The target was 3-hydroxylacyl-(acyl carrier protein) dehydratase from Desulfovibrionaceae.

Target sequence: MKLPVKAEKVLPHRGRMLLIDTVTSAEDGAGTVTTRLPANSISRTADGRIFAPFYIELVAQAYAAICGYSFLSRDIPVPEGYLVGVQKFEIHQNPPADCPFESQLIISVQTLGSFDGFAVVEGVVSCDSKVIAEGKIKVFVPEDAATESRINESTVALSGASESKTQ

Starting minibinder: MTPEEAFARYGPSAERVGVAAALFMEGLTEDTKPAEAYARWAKALRETFGPDEEADVEVELEPDPDDPDGLPKSITIDIEIRPKQ

The two are predicted to dock like this:
């Protein structure tokens, strides 16, 4: 699967809740996603600004898309993941009305660490080269889903984890 | 609309923060002040978790000293979600 790719190809979100458009880079639990949120987006209040909690959703969807791209590129079913924490997620400038729906948002995500099905991910949302929101999220992928993802060894580049139960 | 209905309507892996925000936005009016909107969203988010879960939601607003009831200068959000024991 070649980049860039439409987020709808790598995410289950549909309709109004699909907030991101395109995965532009994705490697090793890090990547970049772009979107434009039109005036009628569910994320926008009547005055045209994005309701601040949706910045967390943008980061969460961007990370899900980065991970979904990685799994689907290896022909592995995408496991379900859950948001279990948000750490010091700061909206520096609740975007002014002059960051219009034609302006592109860039969402960058990076896995900072992972253990026992948890991952801590840093997210940064930018518009016009200005950081407008940033923070960390914690996600959890249940054990059974993670185990299933490792069973299909014919399509996975194993990183010394070839001790998986099926091989 | 209940959180379970919103989850089913928006998808099997819908993000809970976004689902809570969507539910809240359906009830938002133009008269709602920013601090009230975030308090209502935080309450709505806590209510999207099932009986086996709980969420601690903290929202900190840095007010604009020139317009303390208006748009804040910054917003900081912390959420911790854990199973009830």
């Amino acid at each position: 699967m070649k980049l860039p790719v439409k987020a709808e190809k790598v995410l289950p979100h549909r309709g109004r809740m699909l907030l991101i458009d395109t995965v532009t880079s994705a490697e090793d639990g890090a990547g970049t996603v772009t979107t434009r949120l039109p005036a009628n987006s569910i994320s926008r209040t009547a005055d045209g600004r994005i309701f601040a909690p949706f910045y967390i959703e943008l980061v969460a969807q961007a990370y899900a898309a980065i991970c979904g791209y990685s799994f689907l590129s290896r022909d592995i079913p995408v496991p379900e993941g859950y948001l279990v924490g948000v750490q010091k997620f700061e909206i520096h400038q609740n975007p002014p009305a002059d960051c219009p729906f034609e302006s592109q948002l860039i969402i960058s995500v990076q896995t900072l660490g992972s253990f026992d099905g948890f991952a801590v991910v840093e997210g940064v949302v930018s518009c016009d080269s200005k950081v407008i929101a940033e923070g960390k999220i914690k996600v959890f992928v249940p054990e059974d889903a993670a185990t299933e993802s490792r069973i299909n060894e014919s399509t996975v580049a194993l990183s010394g984890a070839s001790e998986s139960k099926t091989q | 609309m209940t959180p379970e209905e919103a989850f089913a309507r928006y998808g099997p892996s819908a993000e809970r923060v976004g689902v809570a925000a969507a539910l809240f936005m359906e009830g938002l009016t133009e008269d709602t002040k920013p601090a009230e909107a975030y308090a209502r969203w935080a309450k709505a988010l806590r209510e999207t978790f099932g009986p086996d879960e709980e969420a601690d939601v903290e929202v900190e607003l840095e007010p604009d000293p020139d317009d303390p009831d208006g748009l804040p200068k910054s917003i900081t959000i912390d959420i911790e979600i854990r199973p009830k024991q």

All structures and outcomes below were predicted rather than measured, and real binding may differ.

## Trial 1: W41M and L71T

When edited by W41M and L71T, the binder was predicted to bind less strongly, so the starting design remained the running best. In binder helix 3, W41 had rested against target F51 and P53, whereas methionine reached only P53. Binder loop residue 71 exchanged target R49 for N94. The pose shifted, and binder F24 lost target F51. Reduced nonpolar packing was a plausible cause, although neither edit was isolated.

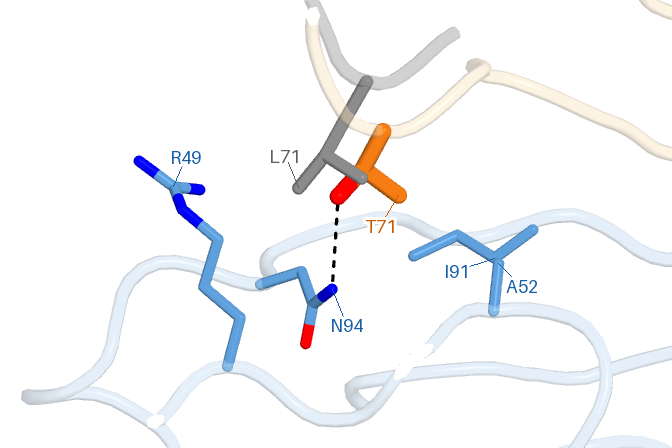
L71T with the old binder laid onto the new pose, showing the old side chain in gray, the new in orange, and target R49, A52, I91 and N94 in blue. In every panel, a dashed line is a polar contact in that particular model; a bond that most other predictions lack is treated as absent in the text.

## Trial 2: Y38M and S74K

The binder was altered by Y38M and S74K, and its predicted grip tightened. In helix 3, M38 kept the tyrosine's contacts with target F51 and P53 but gave up A52. In strand 2, S74 had only grazed target I91 and H92, while lysine lay against E90 and H92 and formed a salt bridge with E90. This charge pairing may have helped, but the edits could not be separated. Both were carried forward.

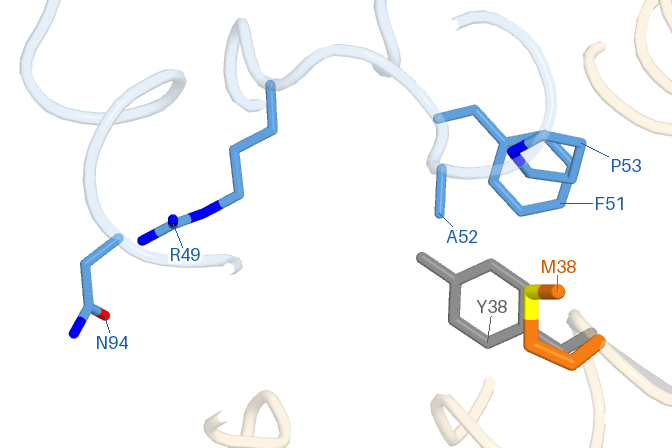
Y38M beside target F51, A52 and P53.

## Trial 3: P12R and I79V

Engineered into the running best, P12R and I79V roughly preserved predicted binding, and neither was kept. Binder loop residue 12 had no stable target contact in either form. In strand 2, valine retained both the packing and the backbone hydrogen bond with target V86, suggesting that isoleucine's extra carbon was dispensable.

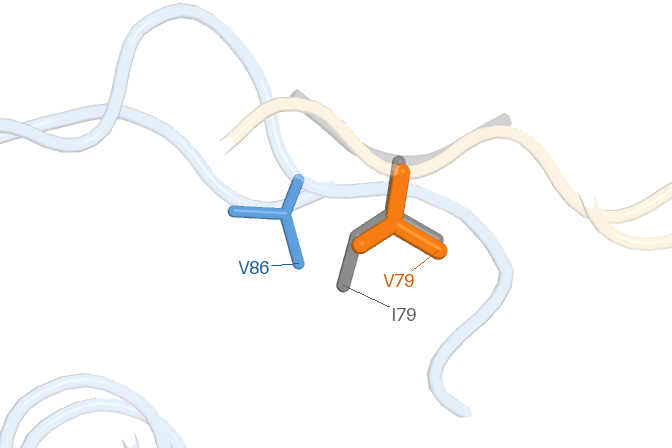
I79V beside target V86.

## Trial 4: G18M and E80R

With G18M and E80R, the binder was expected to bind about as strongly, and the running best stood. In helix 2, methionine replaced the backbone hydrogen bond from G18 to target E57 with packing. In strand 2, E80 had brushed target V84 and K138, while arginine found no lasting partner. New contacts from binder A6, F7 and Y10 may have offset the losses, which included that between binder V17 and target I56.

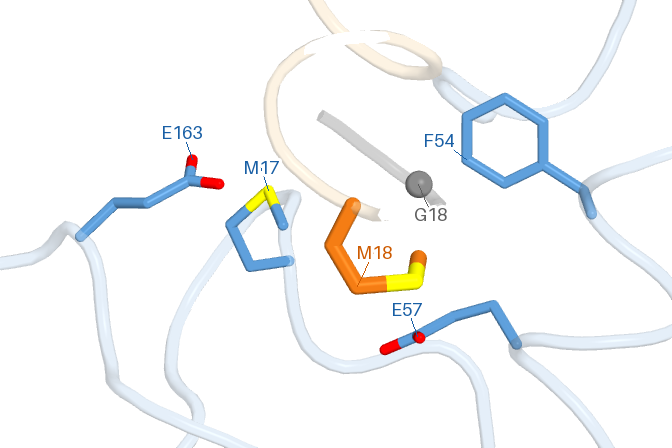
G18M beside target M17, F54 and E57.

## Trial 5: E15S

The E15S edit left the modelled grip much as it was and was not retained. The binder's loop glutamate had leaned on target H13. Serine instead met target L83 and hydrogen-bonded to E57 through both backbone and side chain, apparently an even exchange.

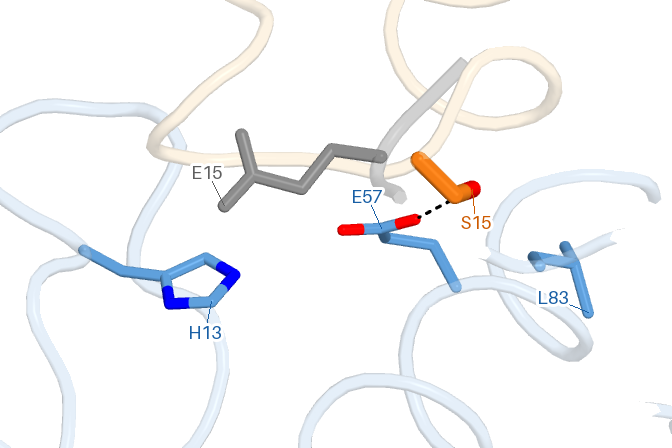
E15S beside target H13, E57 and L83.

## Trial 6: D78E

Introduced into the running best, D78E made little difference to predicted binding and was set aside. In binder strand 2, aspartate had hydrogen-bonded to the backbone of target K88, whereas the longer glutamate lay against that residue. Binder A14 also gained packing with target L83. The hydrogen bond therefore seemed replaceable.

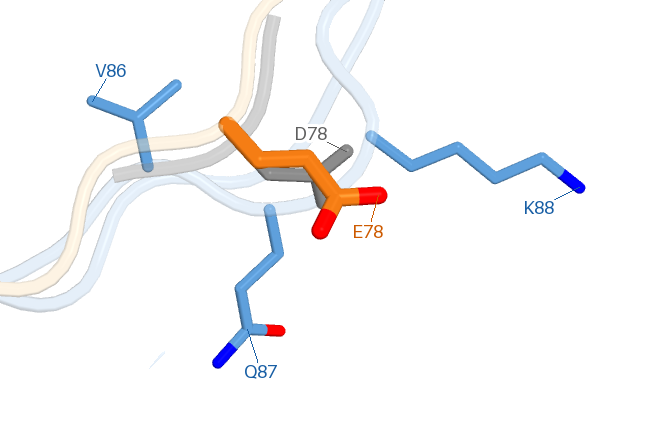
D78E beside target V86, Q87 and K88.

## Trial 7: W41F and I79V

Once edited by W41F and I79V, the binder was predicted to bind less strongly, and the pair was dropped. Binder F41 still met target F51 and P53, and V79 still paired with target V86, so the contacts did not explain the loss. Because I79V had been tolerated in trial 3, the smaller ring at position 41 was the likelier cause.

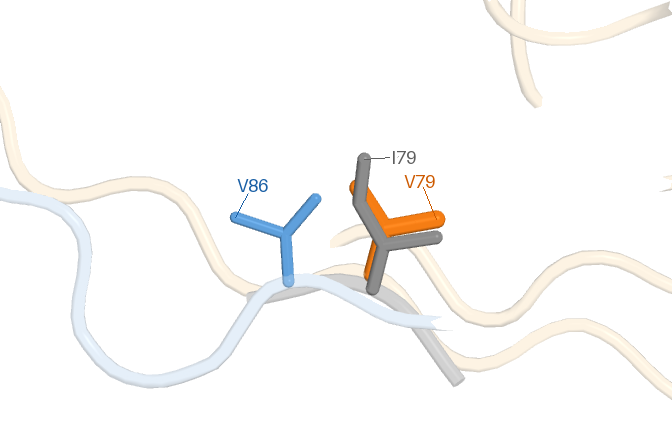
I79V beside target V86.

## Trial 8: E15G

The binder was altered by E15G, which kept its computed grip about the same, and the edit was not adopted. Glycine gave up the contact with target H13 and only skimmed E57. Binder S13 gained a backbone hydrogen bond to target H13, perhaps compensating for the missing side chain.

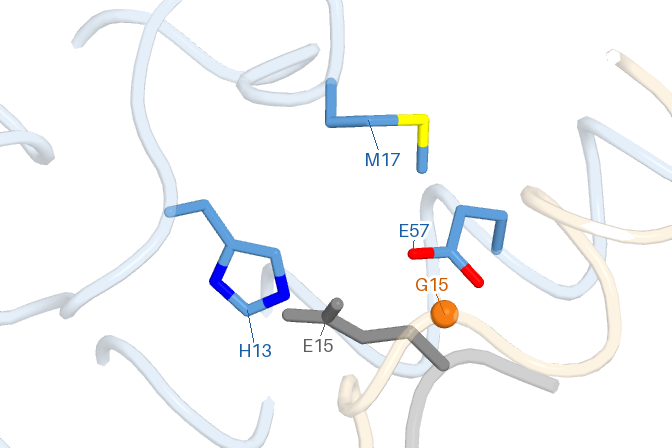
E15G beside target H13, M17 and E57.

## Trial 9: P12F and W41F

Built into the running best, P12F and W41F loosened predicted binding and were discarded. Binder F12 reached target Y82, where proline had made no lasting contact, and F41 again retained target F51 and P53. Although W41 was never changed alone, every variant replacing it fared worse, suggesting that its broad indole ring covered this patch better than smaller side chains did.

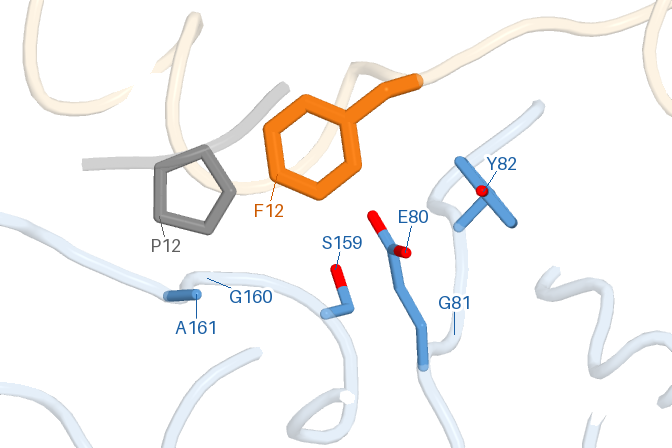
P12F near target E80, G81 and Y82, with the old binder laid onto the new pose.

## Trial 10: A22W

Carrying A22W, the binder was expected to bind about as strongly, so alanine stayed. In helix 2, A22 had scarcely reached target F54, while tryptophan extended to target I42. The added bulk was accommodated without evident benefit.

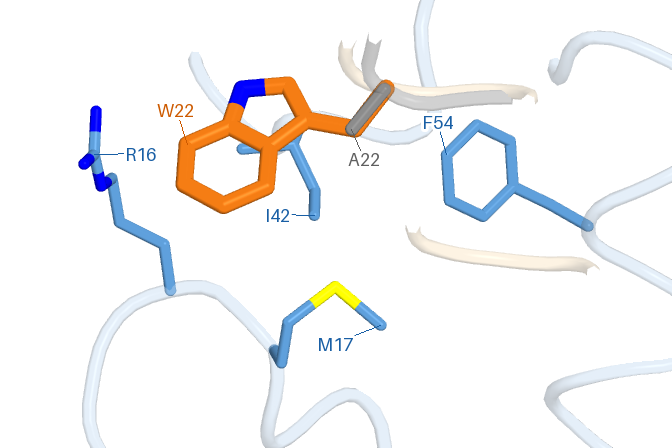
A22W beside target R16, M17, I42 and F54.

## Trial 11: L71S and K74Y

The binder was altered by L71S and K74Y, and its modelled grip loosened, so neither was kept. Serine traded leucine's packing against target R49 for a backbone hydrogen bond to Q93. Tyrosine lay against target K88 and E90 but, being uncharged, could not keep the salt bridge. The pose shifted, and backbone hydrogen bonds from binder K73 and I75 to target Q93 and I91 disappeared. This frayed strand pairing may have contributed, though neither edit could be singled out.

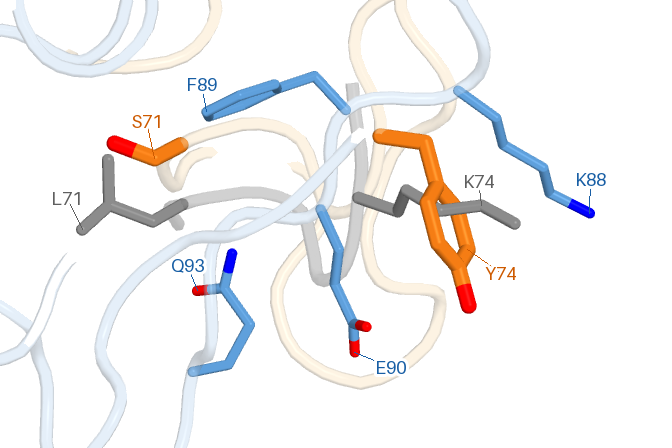
K74Y and L71S near target K88, F89, E90 and Q93, with the old binder laid onto the new pose.

## Trial 12: A14P and V17I

Placed in the running best, A14P and V17I left predicted binding about level and were not carried forward. Proline lost the binder loop alanine's marginal contact with target E57 and L83. In helix 2, isoleucine kept target I56 and exchanged P53 for L83, seemingly one nonpolar contact for a comparable one.

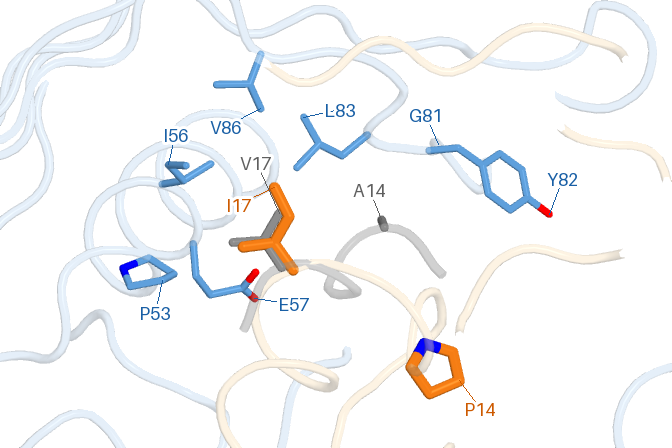
V17I and A14P beside target P53, I56, E57 and L83.

## Trial 13: I75V

When edited by I75V, the binder was predicted to bind about as strongly, and isoleucine was retained. In strand 2, valine preserved the backbone hydrogen bond and packing with target I91, while touching A52 instead of Q93. A smaller branched hydrocarbon appeared sufficient.

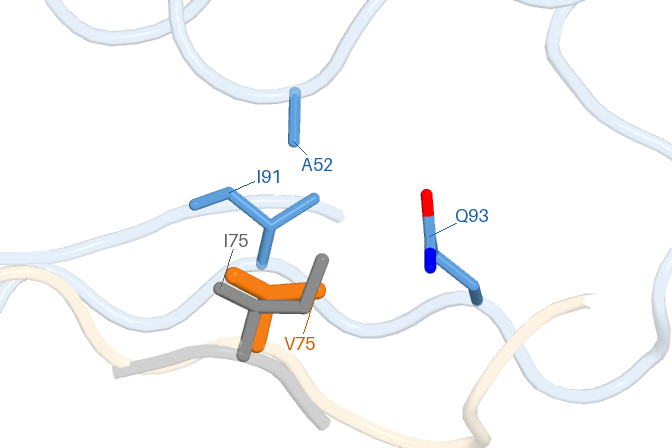
I75V beside target A52, I91 and Q93.

## Trial 14: I75N

The I75N edit greatly loosened the binder's predicted grip and was rejected. Asparagine kept the backbone bond and contact with target I91 but lost Q93, while binder D69 gained a salt bridge with target R49. Valine had lost Q93 without penalty, so the probable cost was placing a polar amide against the nonpolar side chain of I91.

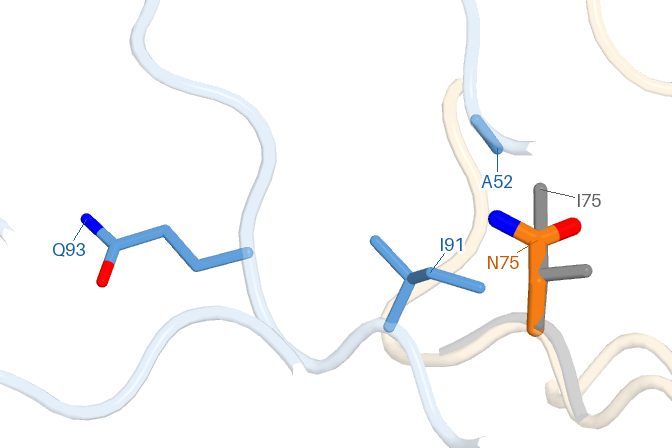
I75N beside target A52, I91 and Q93.

## Trial 15: F24A

Engineered into the running best, F24A greatly tightened predicted binding and was carried forward. In helix 2 of the running best, F24 had no stable target contact, and alanine only grazed target F51. The pose shifted, however, and binder M25 gained target S43. These small contact changes did not explain so large a gain, but removing the ring may have let the helix settle more favorably.

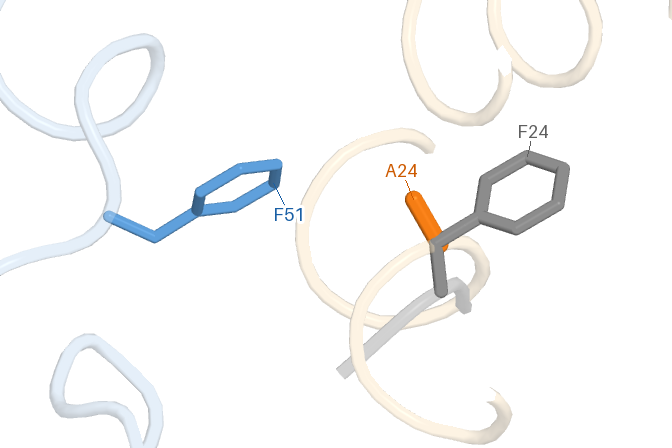
F24A beside target F51.

## Trial 16: E15G and E53D

With E15G and E53D, the binder was expected to bind about as strongly as the new running best, which stood. Binder E15 had by now come to rest on target E57, and glycine replaced this contact with a backbone hydrogen bond to target S159. In binder strand 1, residue 53 went from no lasting contact to a faint one with target S164.

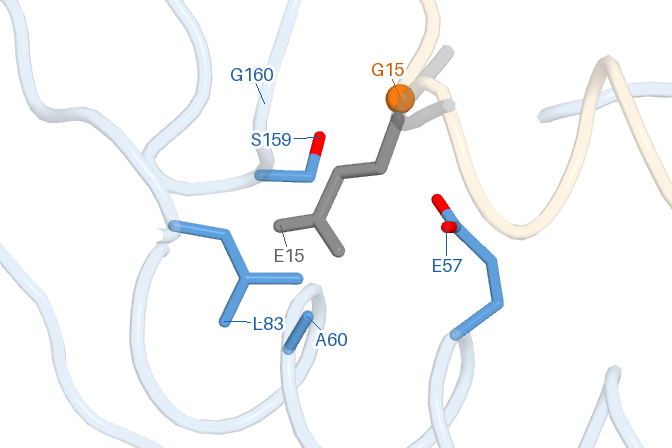
E15G beside target E57, L83 and S159.

## What the predictions favored

The best design overall combined F24A, Y38M and S74K. It ranked far above the start, and its interface was predicted with confidence.

Final sequence: MTPEEAFARYGPSAERVGVAAALAMEGLTEDTKPAEAMARWAKALRETFGPDEEADVEVELEPDPDDPDGLPKKITIDIEIRPKQ

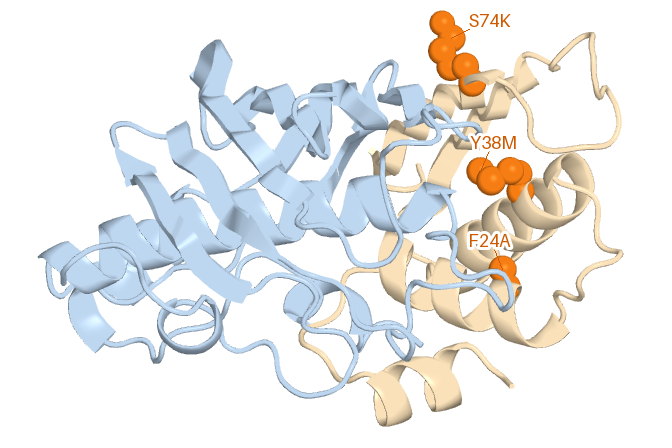
The whole final complex, with the target in pale blue, the binder in pale orange and the side chains that differ from the start as orange spheres.

The predictions favored a binder strand paired with the target's, with binder I75, I77, I79 and I81 making backbone hydrogen bonds to target I91, F89, V86 and V84, respectively. Branched nonpolar side chains suited these positions, and valine was tolerated at 75 and apparently at 79. Beside them, a positive residue at binder position 74 complemented target E90.

The other main surface was the nonpolar patch of target F51, P53, F54 and I56, covered by hydrophobic binder residues including V17, A21, M25, M38 and W41. Here the predictions favored a small side chain at 24 and, less directly, tryptophan at 41. Binder positions 15, 22 and 78 accepted changes without benefit.

The predictions most clearly disfavored a polar residue at binder position 75. Paired edits also argued against shrinking W41, making L71 small and polar, or removing the charge of K74.